Nanobody variants against a Pasteurellaceae N-acetylneuraminate anomerase

A site that mixes nonpolar and charged side chains asks a binder to exclude water from some groups without leaving others buried and unpaired. The site considered here, on N-acetylneuraminate anomerase from Pasteurellaceae, posed that problem across a surface made mostly of strands and loops. All structures and binding effects described below were computed, and none was measured.

Target sequence: MLFGNLDRDDYAVGLPSVFARLCGKLKSLDLVNLSLGWQDLEEGIRMNVMELESSPAEGKAAEIHRKMIDIHLLIQGEEMIEYGLISPDLSLYNEYNEADDYQISEVIEDKNQLFLTPNSFAIFMPYEPHKPVNSVNGNKKLKKIVVKVPLEAVI

Starting nanobody (VHH) sequence: QWQLVESGGGLVQAGGSLRLSCTASGFTISDYSTGWYRQTAGNEREWVAFITTDGSADYADSVKGRFTISRDNAKNTVYLQMNSLKPEDTAVYYCATLKIENDIKTLYWGQGTPVTVSS

This is the structural model for those sequences.
Amino acid sequence: MLFGNLDRDDYAVGLPSVFARLCGKLKSLDLVNLSLGWQDLEEGIRMNVMELESSPAEGKAAEIHRKMIDIHLLIQGEEMIEYGLISPDLSLYNEYNEADDYQISEVIEDKNQLFLTPNSFAIFMPYEPHKPVNSVNGNKKLKKIVVKVPLEAVI
Amino acid sequence: QWQLVESGGGLVQAGGSLRLSCTASGFTISDYSTGWYRQTAGNEREWVAFITTDGSADYADSVKGRFTISRDNAKNTVYLQMNSLKPEDTAVYYCATLKIENDIKTLYWGQGTPVTVSS
């Protein structure tokens, strides 16, 4: 898991080169005015631009991916993301959905929290549990992007 | 507004059978994937079975060949047929429906139905 903010001049220091490049592309966009929905960030790299309402973490599912890396970028509002760093116990998860690349669980082992402000980004590797779009100060509207990066693009 | 109500739990002897029901209100259950989970005291909930919108089913290894998940769309109900029950199947059984909105995954839980398998 990697966490930073595009407003820092040094946000790319210590990022793997693929992530530094993709975050640079994101920073160059007019993020506030991006149209909603699935679109290309570049050839072979899809992103979903969303307007959502945050909600309490309780009752939501955590998810893992096996094939794709997630880059979460908060454009507007506030968001808490629950996540885990230890290798997940897969017996806590449902069957892998190969078509959409996910498994879910209600539980994150050794749970951590991230608090995102505008231009904050979080990068989750395959098998890193995460539960996004959680309330910080009550349920509020937010705008965010999720970029789906194939693992093979990084290796 | 979304509600799930489990029923059909109870006491059964080892080798016996039970059928659990999970009836949905406030939504159409066939529009979503629904699963069964079980929990023993002091442990996390364990996934048991899942049925997708297209009717494909999958099972945890511990119940394969003994449990069958099915859906009746006319009754807005998901079933878990539990055969060849063992004492280790003793748990509170919960159904949960998975709602996916803009890549956000939410589980809507029922209240649970207790199952006790005596040896």
């Amino acid at each position: 898991m990697l966490f930073g903010n595009l407003d820092r001049d040094d946000y790319a220091v210590g990022l793997p080169s693929v992530f530094a490049r993709l975050c640079g592309k994101l920073k160059s966009l007019d993020l506030v005015n991006l149209s909603l929905g699935w679109q290309d960030l570049e050839e072979g790299i899809r992103m979903n631009v969303m307007e959502l309402e945050s909600s309490p973490a309780e009752g939501k599912a955590a998810e893992i991916h096996r094939k794709m890396i997630d880059i979460h970028l908060l454009i507007q509002g506030e968001e808490m993301i629950e996540y885990g760093l230890i290798s997940p116990d897969l017996s806590l998860y449902n069957e892998y959905n190969e078509a959409d690349d996910y498994q879910i669980s209600e539980v994150i082992e050794d749970k951590n929290q991230l608090f995102l402000t505008p231009n904050s980004f979080a990068i989750f590797m395959p098998y890193e549990p995460h539960k996004p779009v959680n309330s910080v100060n009550g349920n509020k509207k937010l705008k965010k992007i999720v970029v789906k990066v194939p693992l093979e693009a990084v290796i | 507004q979304w509600q799930l109500v489990e029923s059909g739990g109870g006491l059964v002897q080892a080798g016996g059978s039970l059928r659990l029901s999970c009836t949905a209100s406030g939504f159409t259950i066939s529009d979503y994937s629904t699963g069964w989970y079980r929990q023993t005291a002091g442990n996390e909930r364990e996934w048991v079975a899942f049925i997708t919108t297209d009717g494909s089913a999958d099972y945890a290894d511990s119940v394969k060949g003994r449990f069958t998940i099915s859906r009746d769309n006319a009754k807005n109900t998901v079933y878990l047929q539990m055969n060849s029950l063992k004492p280790e199947d003793t748990a509170v059984y919960y159904c949960a429906t998975l709602k996916i909105e803009n890549d956000i995954k939410t589980l809507y839980w029922g209240q649970g139905t207790p199952v006790t398998v005596s040896s």

Residues are numbered sequentially along each chain, without an antibody numbering scheme. The starting nanobody, which served as the first working design, approached the target through its third complementarity-determining region (CDR3), Asp58 in CDR2, and framework residues Glu44, Arg45, Trp47 and Trp109. Each variant was made from the working design and compared with it, and mutations were carried forward only where stated.

1. Leu107Tyr, in CDR3, ranked far worse. The leucine had rested against target Ala61 and Ile104, with a backbone hydrogen bond to target Gly59. The variant could not be placed reliably, so poor accommodation of the larger ring was only a possible explanation.

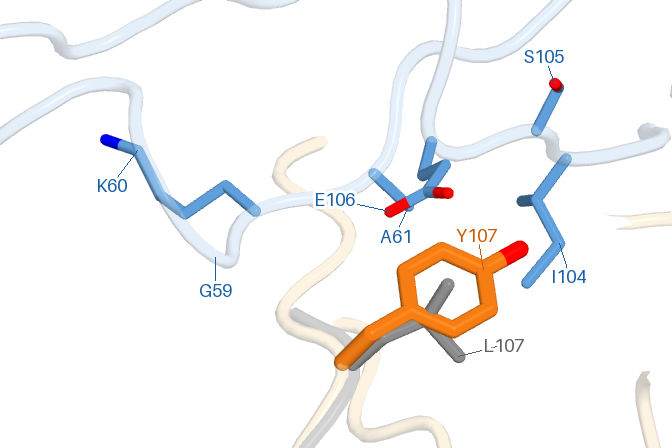
Leu107Tyr overlaid on the earlier design's pose, with the old side chain in gray, the new one in orange, and target residues including Gly59, Ala61 and Ile104 in blue. Dashes in these pictures mark polar contacts in a single prediction; the text follows the consensus of the predictions, so the two can differ.

2. Asp103Tyr, in CDR3, greatly increased predicted affinity. The aspartate had formed a salt bridge with target Lys148 but lay near the like charge of target Glu63. Tyrosine instead settled against target Met50, Leu52, Pro132, Val133 and Val146, and binder Trp47 gained a backbone hydrogen bond to target Ser91. Covering this nonpolar patch and relieving repulsion probably outweighed the lost salt bridge. The variant became the working design.

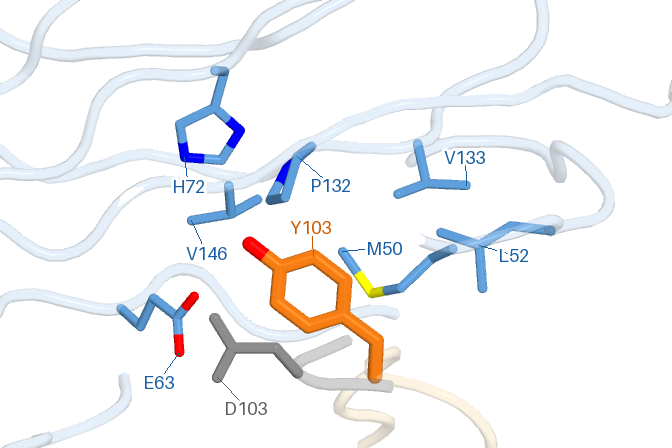
Asp103Tyr with target Met50, Leu52, Glu63, Pro132, Val133 and Val146.

3. Lys105Ala + Leu107Ile, both in CDR3, was predicted to impair binding severely. Alanine preserved the backbone hydrogen bond to target Ala61 but lost the lysine's salt bridge to target Glu63 and its contact with target Tyr102. Isoleucine kept the leucine's packing partners but not the backbone bond to target Gly59. Either mutation could have been responsible.

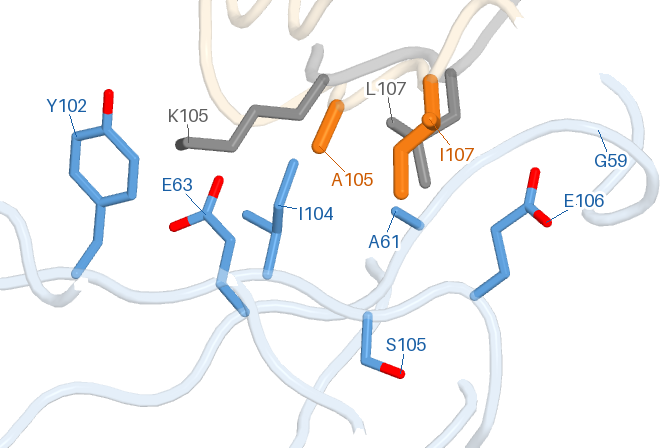
Lys105Ala + Leu107Ile with target Gly59, Ala61, Glu63, Tyr102 and Ile104.

4. With Tyr103Trp, predicted affinity was lower. The indole still covered most of the nonpolar patch but exchanged target Leu52 for His72, while binder Leu107 lost contact with target Glu106. The patch appeared to suit tyrosine's shape better than a larger ring system.

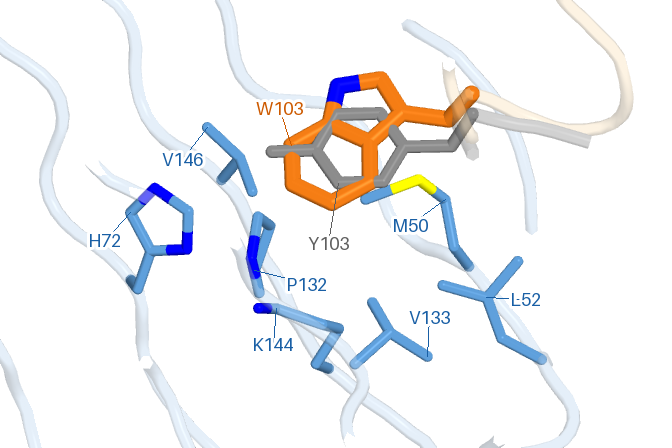
Tyr103Trp with target Met50, Leu52, His72, Pro132 and Val133.

5. Tyr103Asp + Thr106Arg, both in CDR3, sharply decreased predicted affinity. Arginine reached further than threonine, hydrogen-bonding to target Ser55 and lying against target Lys60. Aspartate, however, gave up the nonpolar patch and returned a negative charge to the vicinity of target Glu63, the likelier cause given variant 2.

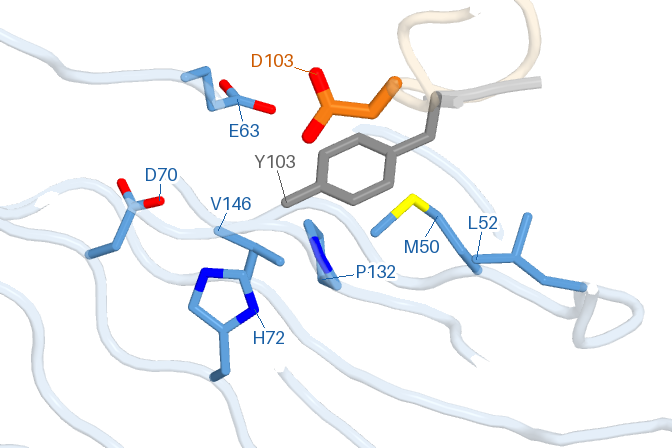
Tyr103Asp with target Met50, Leu52, Glu63 and Asp70.

6. The CDR3 combination Asn102Thr + Tyr103Asp + Lys105Ala ranked far worse. The nanobody adopted a different pose, in which its Thr102 met target Trp38. Binder Asp103 paired with target Lys148 but sat near target Glu63 and Asp70, and binder Ala105 offered Glu63 a backbone hydrogen bond in place of a salt bridge. Losing both the aromatic ring and the lysine may have unseated the loop.

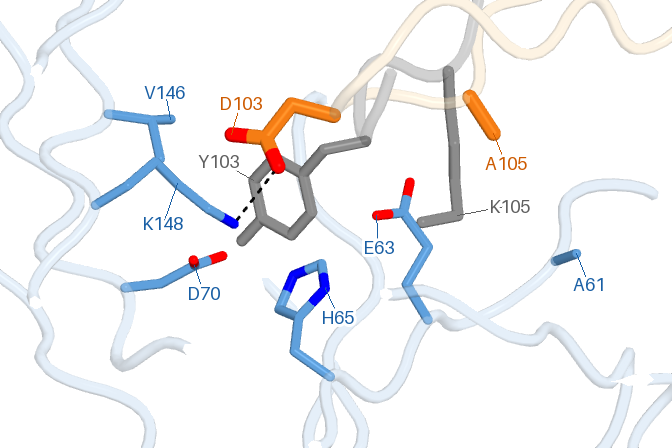
Tyr103Asp + Lys105Ala, with the earlier binder overlaid on the new pose, beside target Glu63, Asp70 and Lys148.

7. Ile100Met, in CDR3, was predicted to diminish binding. Methionine lay against target Tyr102, which isoleucine had only grazed, while binder Leu107 lost contact with target Glu106. These small shifts did not clearly explain the result.

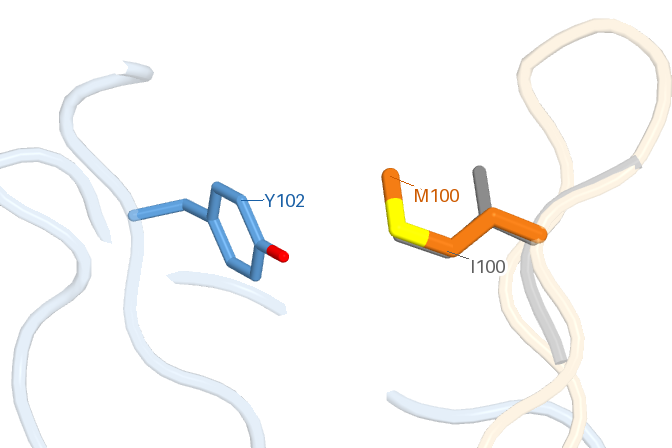
Ile100Met with target Tyr102.

8. Phe50Trp + Thr106Arg, in CDR2 and CDR3, was predicted to boost binding strongly. Phenylalanine had touched target Asn94, and the larger indole extended to target Glu95 as well. Arginine again engaged target Ser55 and Lys60. Elsewhere, target Glu106 lost its salt bridge with binder Arg45 and gained a hydrogen bond from binder Trp109. This comparison alone could not apportion the gain, and both mutations entered the working design.

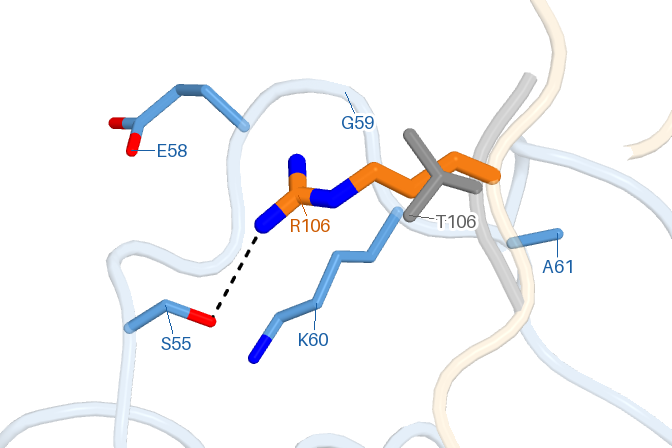
Thr106Arg with target Ser55, Gly59, Lys60 and Ala61.

9. Asn102Ser + Arg106Thr left predicted affinity essentially unchanged. Serine, like asparagine, only brushed target Leu52. Threonine gave up the arginine's hold on target Ser55 and Lys60, while binder Arg45 regained its salt bridge to target Glu106. Neither replaced side chain seemed essential, and the working design stayed as it was.

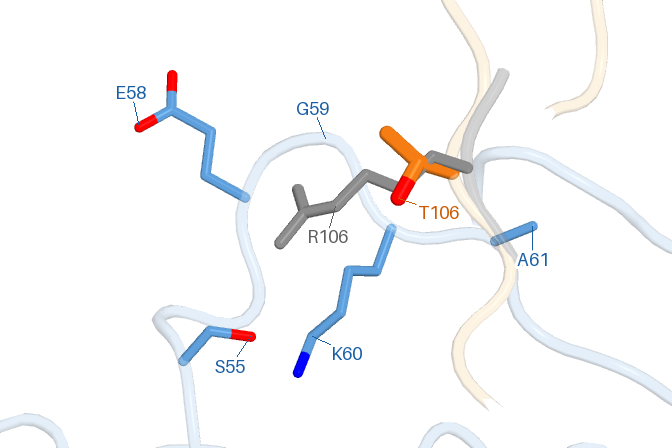
Arg106Thr with target Ser55, Gly59, Lys60 and Ala61.

10. Trp50Phe + Tyr103Glu + Lys105Pro ranked far worse. No dependable model of the complex emerged. Possible causes included a smaller ring beside target Asn94, a carboxylate facing the nonpolar patch, and proline, which has neither a charge to offer target Glu63 nor a backbone amide hydrogen to donate.

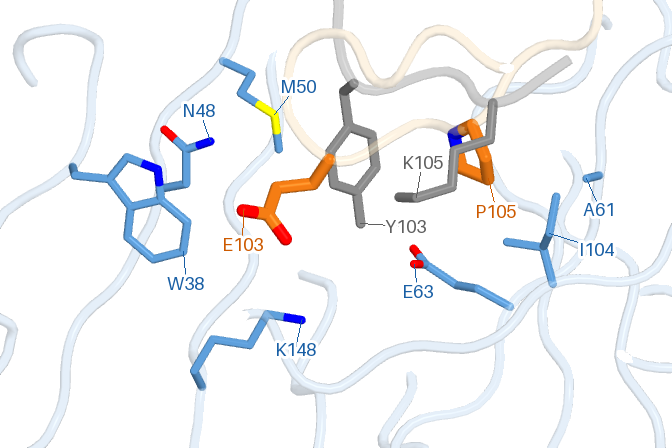
Tyr103Glu + Lys105Pro with target Met50, Ala61, Glu63 and Lys148.

11. Predicted affinity was much lower for Asn102Thr + Tyr103Arg + Arg106Lys. Binder Arg103 formed salt bridges with target Glu63 and Asp70, but approached the like charge of target Lys148 and lost the tyrosine's contacts with target Pro132 and Val133. The new threonine touched target Leu52, and the lysine met target Gly59 instead of Ser55 and Lys60. Charge pairing seemed a poor substitute for aromatic packing, although the mutations were not separated.

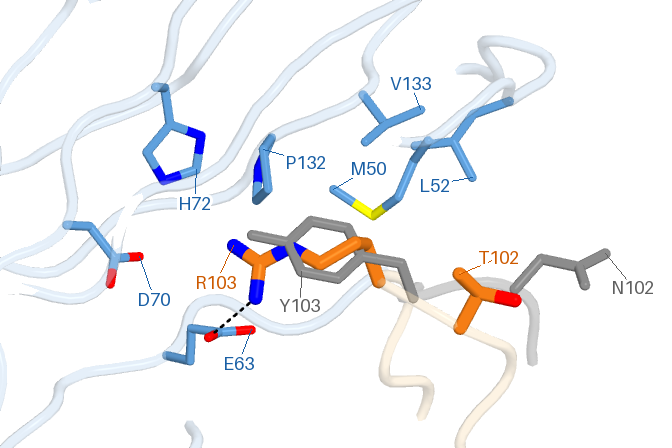
Asn102Thr + Tyr103Arg with target Met50, Leu52, Glu63 and Asp70.

12. Asp58His + Lys105Tyr greatly decreased predicted affinity. Histidine removed a negative charge beside target Glu95. Tyrosine kept the backbone bond to target Ala61 but replaced the salt bridge to target Glu63 with a hydrogen bond, and binder Tyr103 lost contact with target Leu52, Pro132 and Val133. The added ring may have disturbed the seating of CDR3.

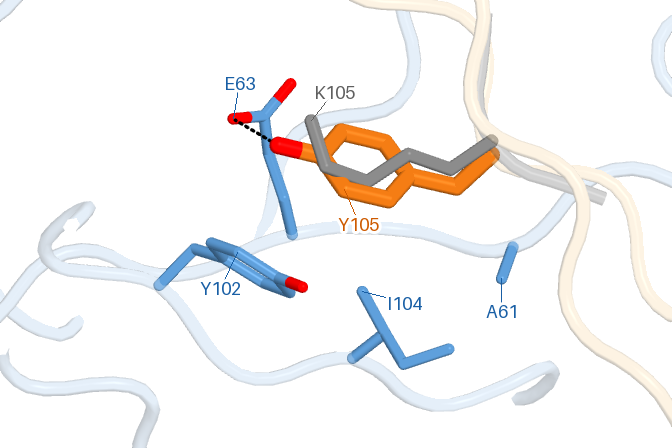
Lys105Tyr with target Ala61, Glu63, Tyr102 and Ile104.

13. Trp50Tyr was predicted to impair binding severely. Tyrosine still touched target Asn94 and Glu95 and even added a hydrogen bond to the former, while binder Trp109 lost its hydrogen bond to target Glu106. The contacts did not account for so large a drop, though the broader indole may have covered this target loop better.

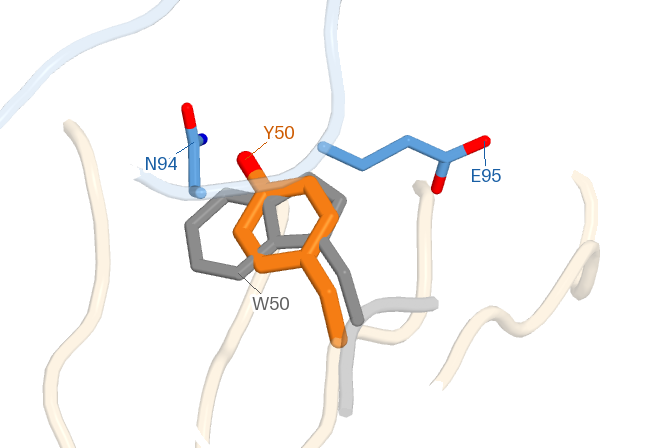
Trp50Tyr with target Asn94 and Glu95.

14. For Tyr103Glu + Lys105Pro + Arg106Thr, predicted affinity was far lower. As in variant 10, the nanobody could not be positioned with confidence, this time despite retaining its Trp50. The shared loss of binder Tyr103 and Lys105, which had engaged the nonpolar patch and target Glu63, was the probable cause.

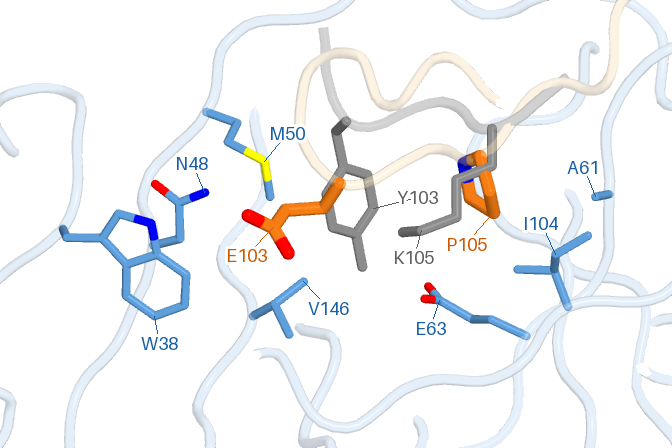
Tyr103Glu + Lys105Pro with target Met50, Ala61, Glu63 and Val146.

15. Arg106Thr alone ranked about the same and was not kept. The hydrogen bond to target Ser55 disappeared, and target Glu106 traded its hydrogen bond with binder Trp109 for a salt bridge with binder Arg45. Because the arginine could be removed at no evident cost, the gain in variant 8 was attributable mainly to Phe50Trp.

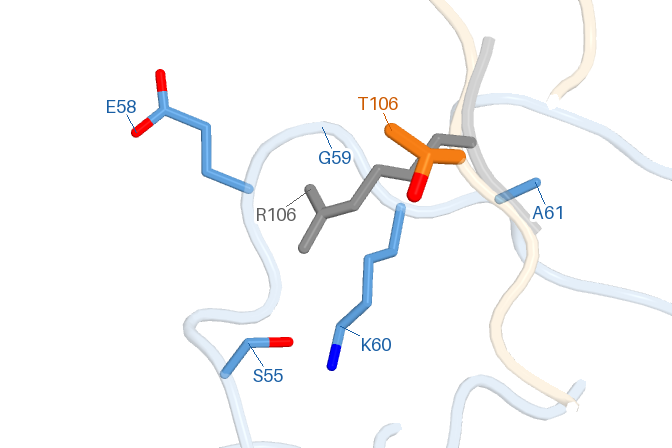
Arg106Thr with target Ser55, Glu58, Gly59 and Lys60.

16. Lys105Asp was predicted to diminish binding greatly. The lysine had paired with target Glu63 and lain along target Tyr102 and Ile104. The variant had no trustworthy placement, but a short acidic side chain would be expected to turn that attraction into repulsion and forfeit much of the packing.

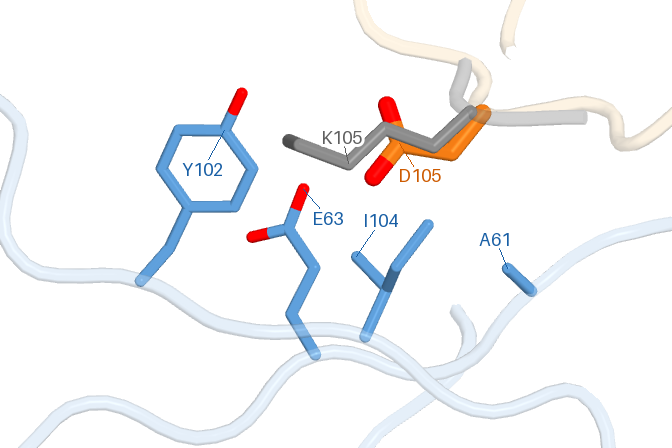
Lys105Asp with target Ala61, Glu63, Tyr102 and Ile104.

17. With Ser33Asp + Asp58Tyr + Arg106Thr, predicted affinity was higher. In CDR1, aspartate made a glancing contact with target Tyr102, where serine had had no steady partner. Binder Tyr58 lay against target Glu95 without the former charge repulsion, although binder Trp50 no longer reached that residue. Since Arg106Thr alone had been neutral, relief of the repulsion was a plausible cause, but no variant isolated it. All three mutations passed into the working design.

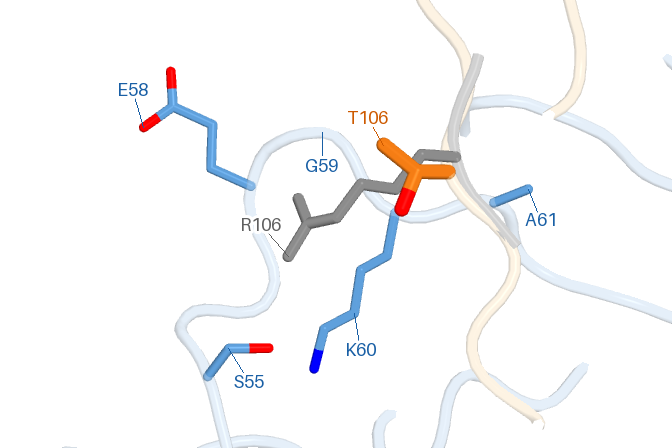
Arg106Thr with target Ser55, Gly59, Lys60 and Ala61.

18. Thr106Ile made no appreciable difference to predicted affinity and was not adopted. Both side chains merely skimmed target Gly59, Lys60 and Ala61, so the more hydrophobic one probably had little surface to bury.

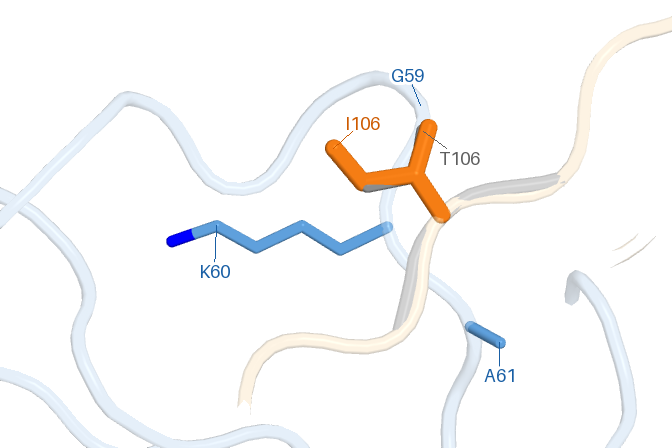
Thr106Ile with target Gly59, Lys60 and Ala61.

Variant 17 was the best design overall. It differed from the start by Ser33Asp + Phe50Trp + Asp58Tyr + Asp103Tyr, ranked far better, and had a confidently predicted interface.

Final sequence: QWQLVESGGGLVQAGGSLRLSCTASGFTISDYDTGWYRQTAGNEREWVAWITTDGSAYYADSVKGRFTISRDNAKNTVYLQMNSLKPEDTAVYYCATLKIENYIKTLYWGQGTPVTVSS

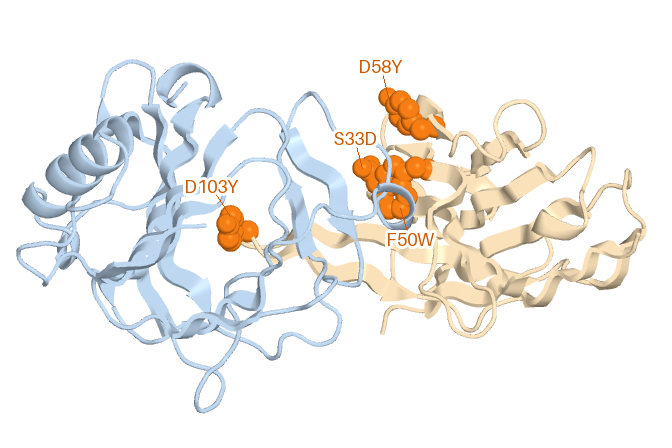
The whole final complex, with the target in pale blue, the binder in pale orange and the side chains that differ from the start as orange spheres.

The predictions favored a binder anchored by three CDR3 residues: Tyr103 on the nonpolar patch around target Met50 and Leu52, Lys105 paired with target Glu63, and Leu107 against target Ala61 and Ile104. Backbone hydrogen bonds to target Gly59 and Ala61 accompanied this arrangement. In CDR2, they favored the broad ring of Trp50 beside target Asn94 and, less certainly, an uncharged tyrosine at position 58 beside target Glu95. Framework residues Glu44, Arg45, Trp47 and Trp109 completed the interface but were never varied, while binder position 106 tolerated threonine, arginine or isoleucine.

The predictions disfavored a charged residue or a larger ring at binder position 103, any tested replacement of Lys105, tyrosine at 107, methionine at 100 and a smaller ring at 50, although several of these substitutions appeared only in combinations. Overall, they favored well-fitted aromatic side chains and a lysine opposite target Glu63 over simply adding hydrogen bonds or salt bridges.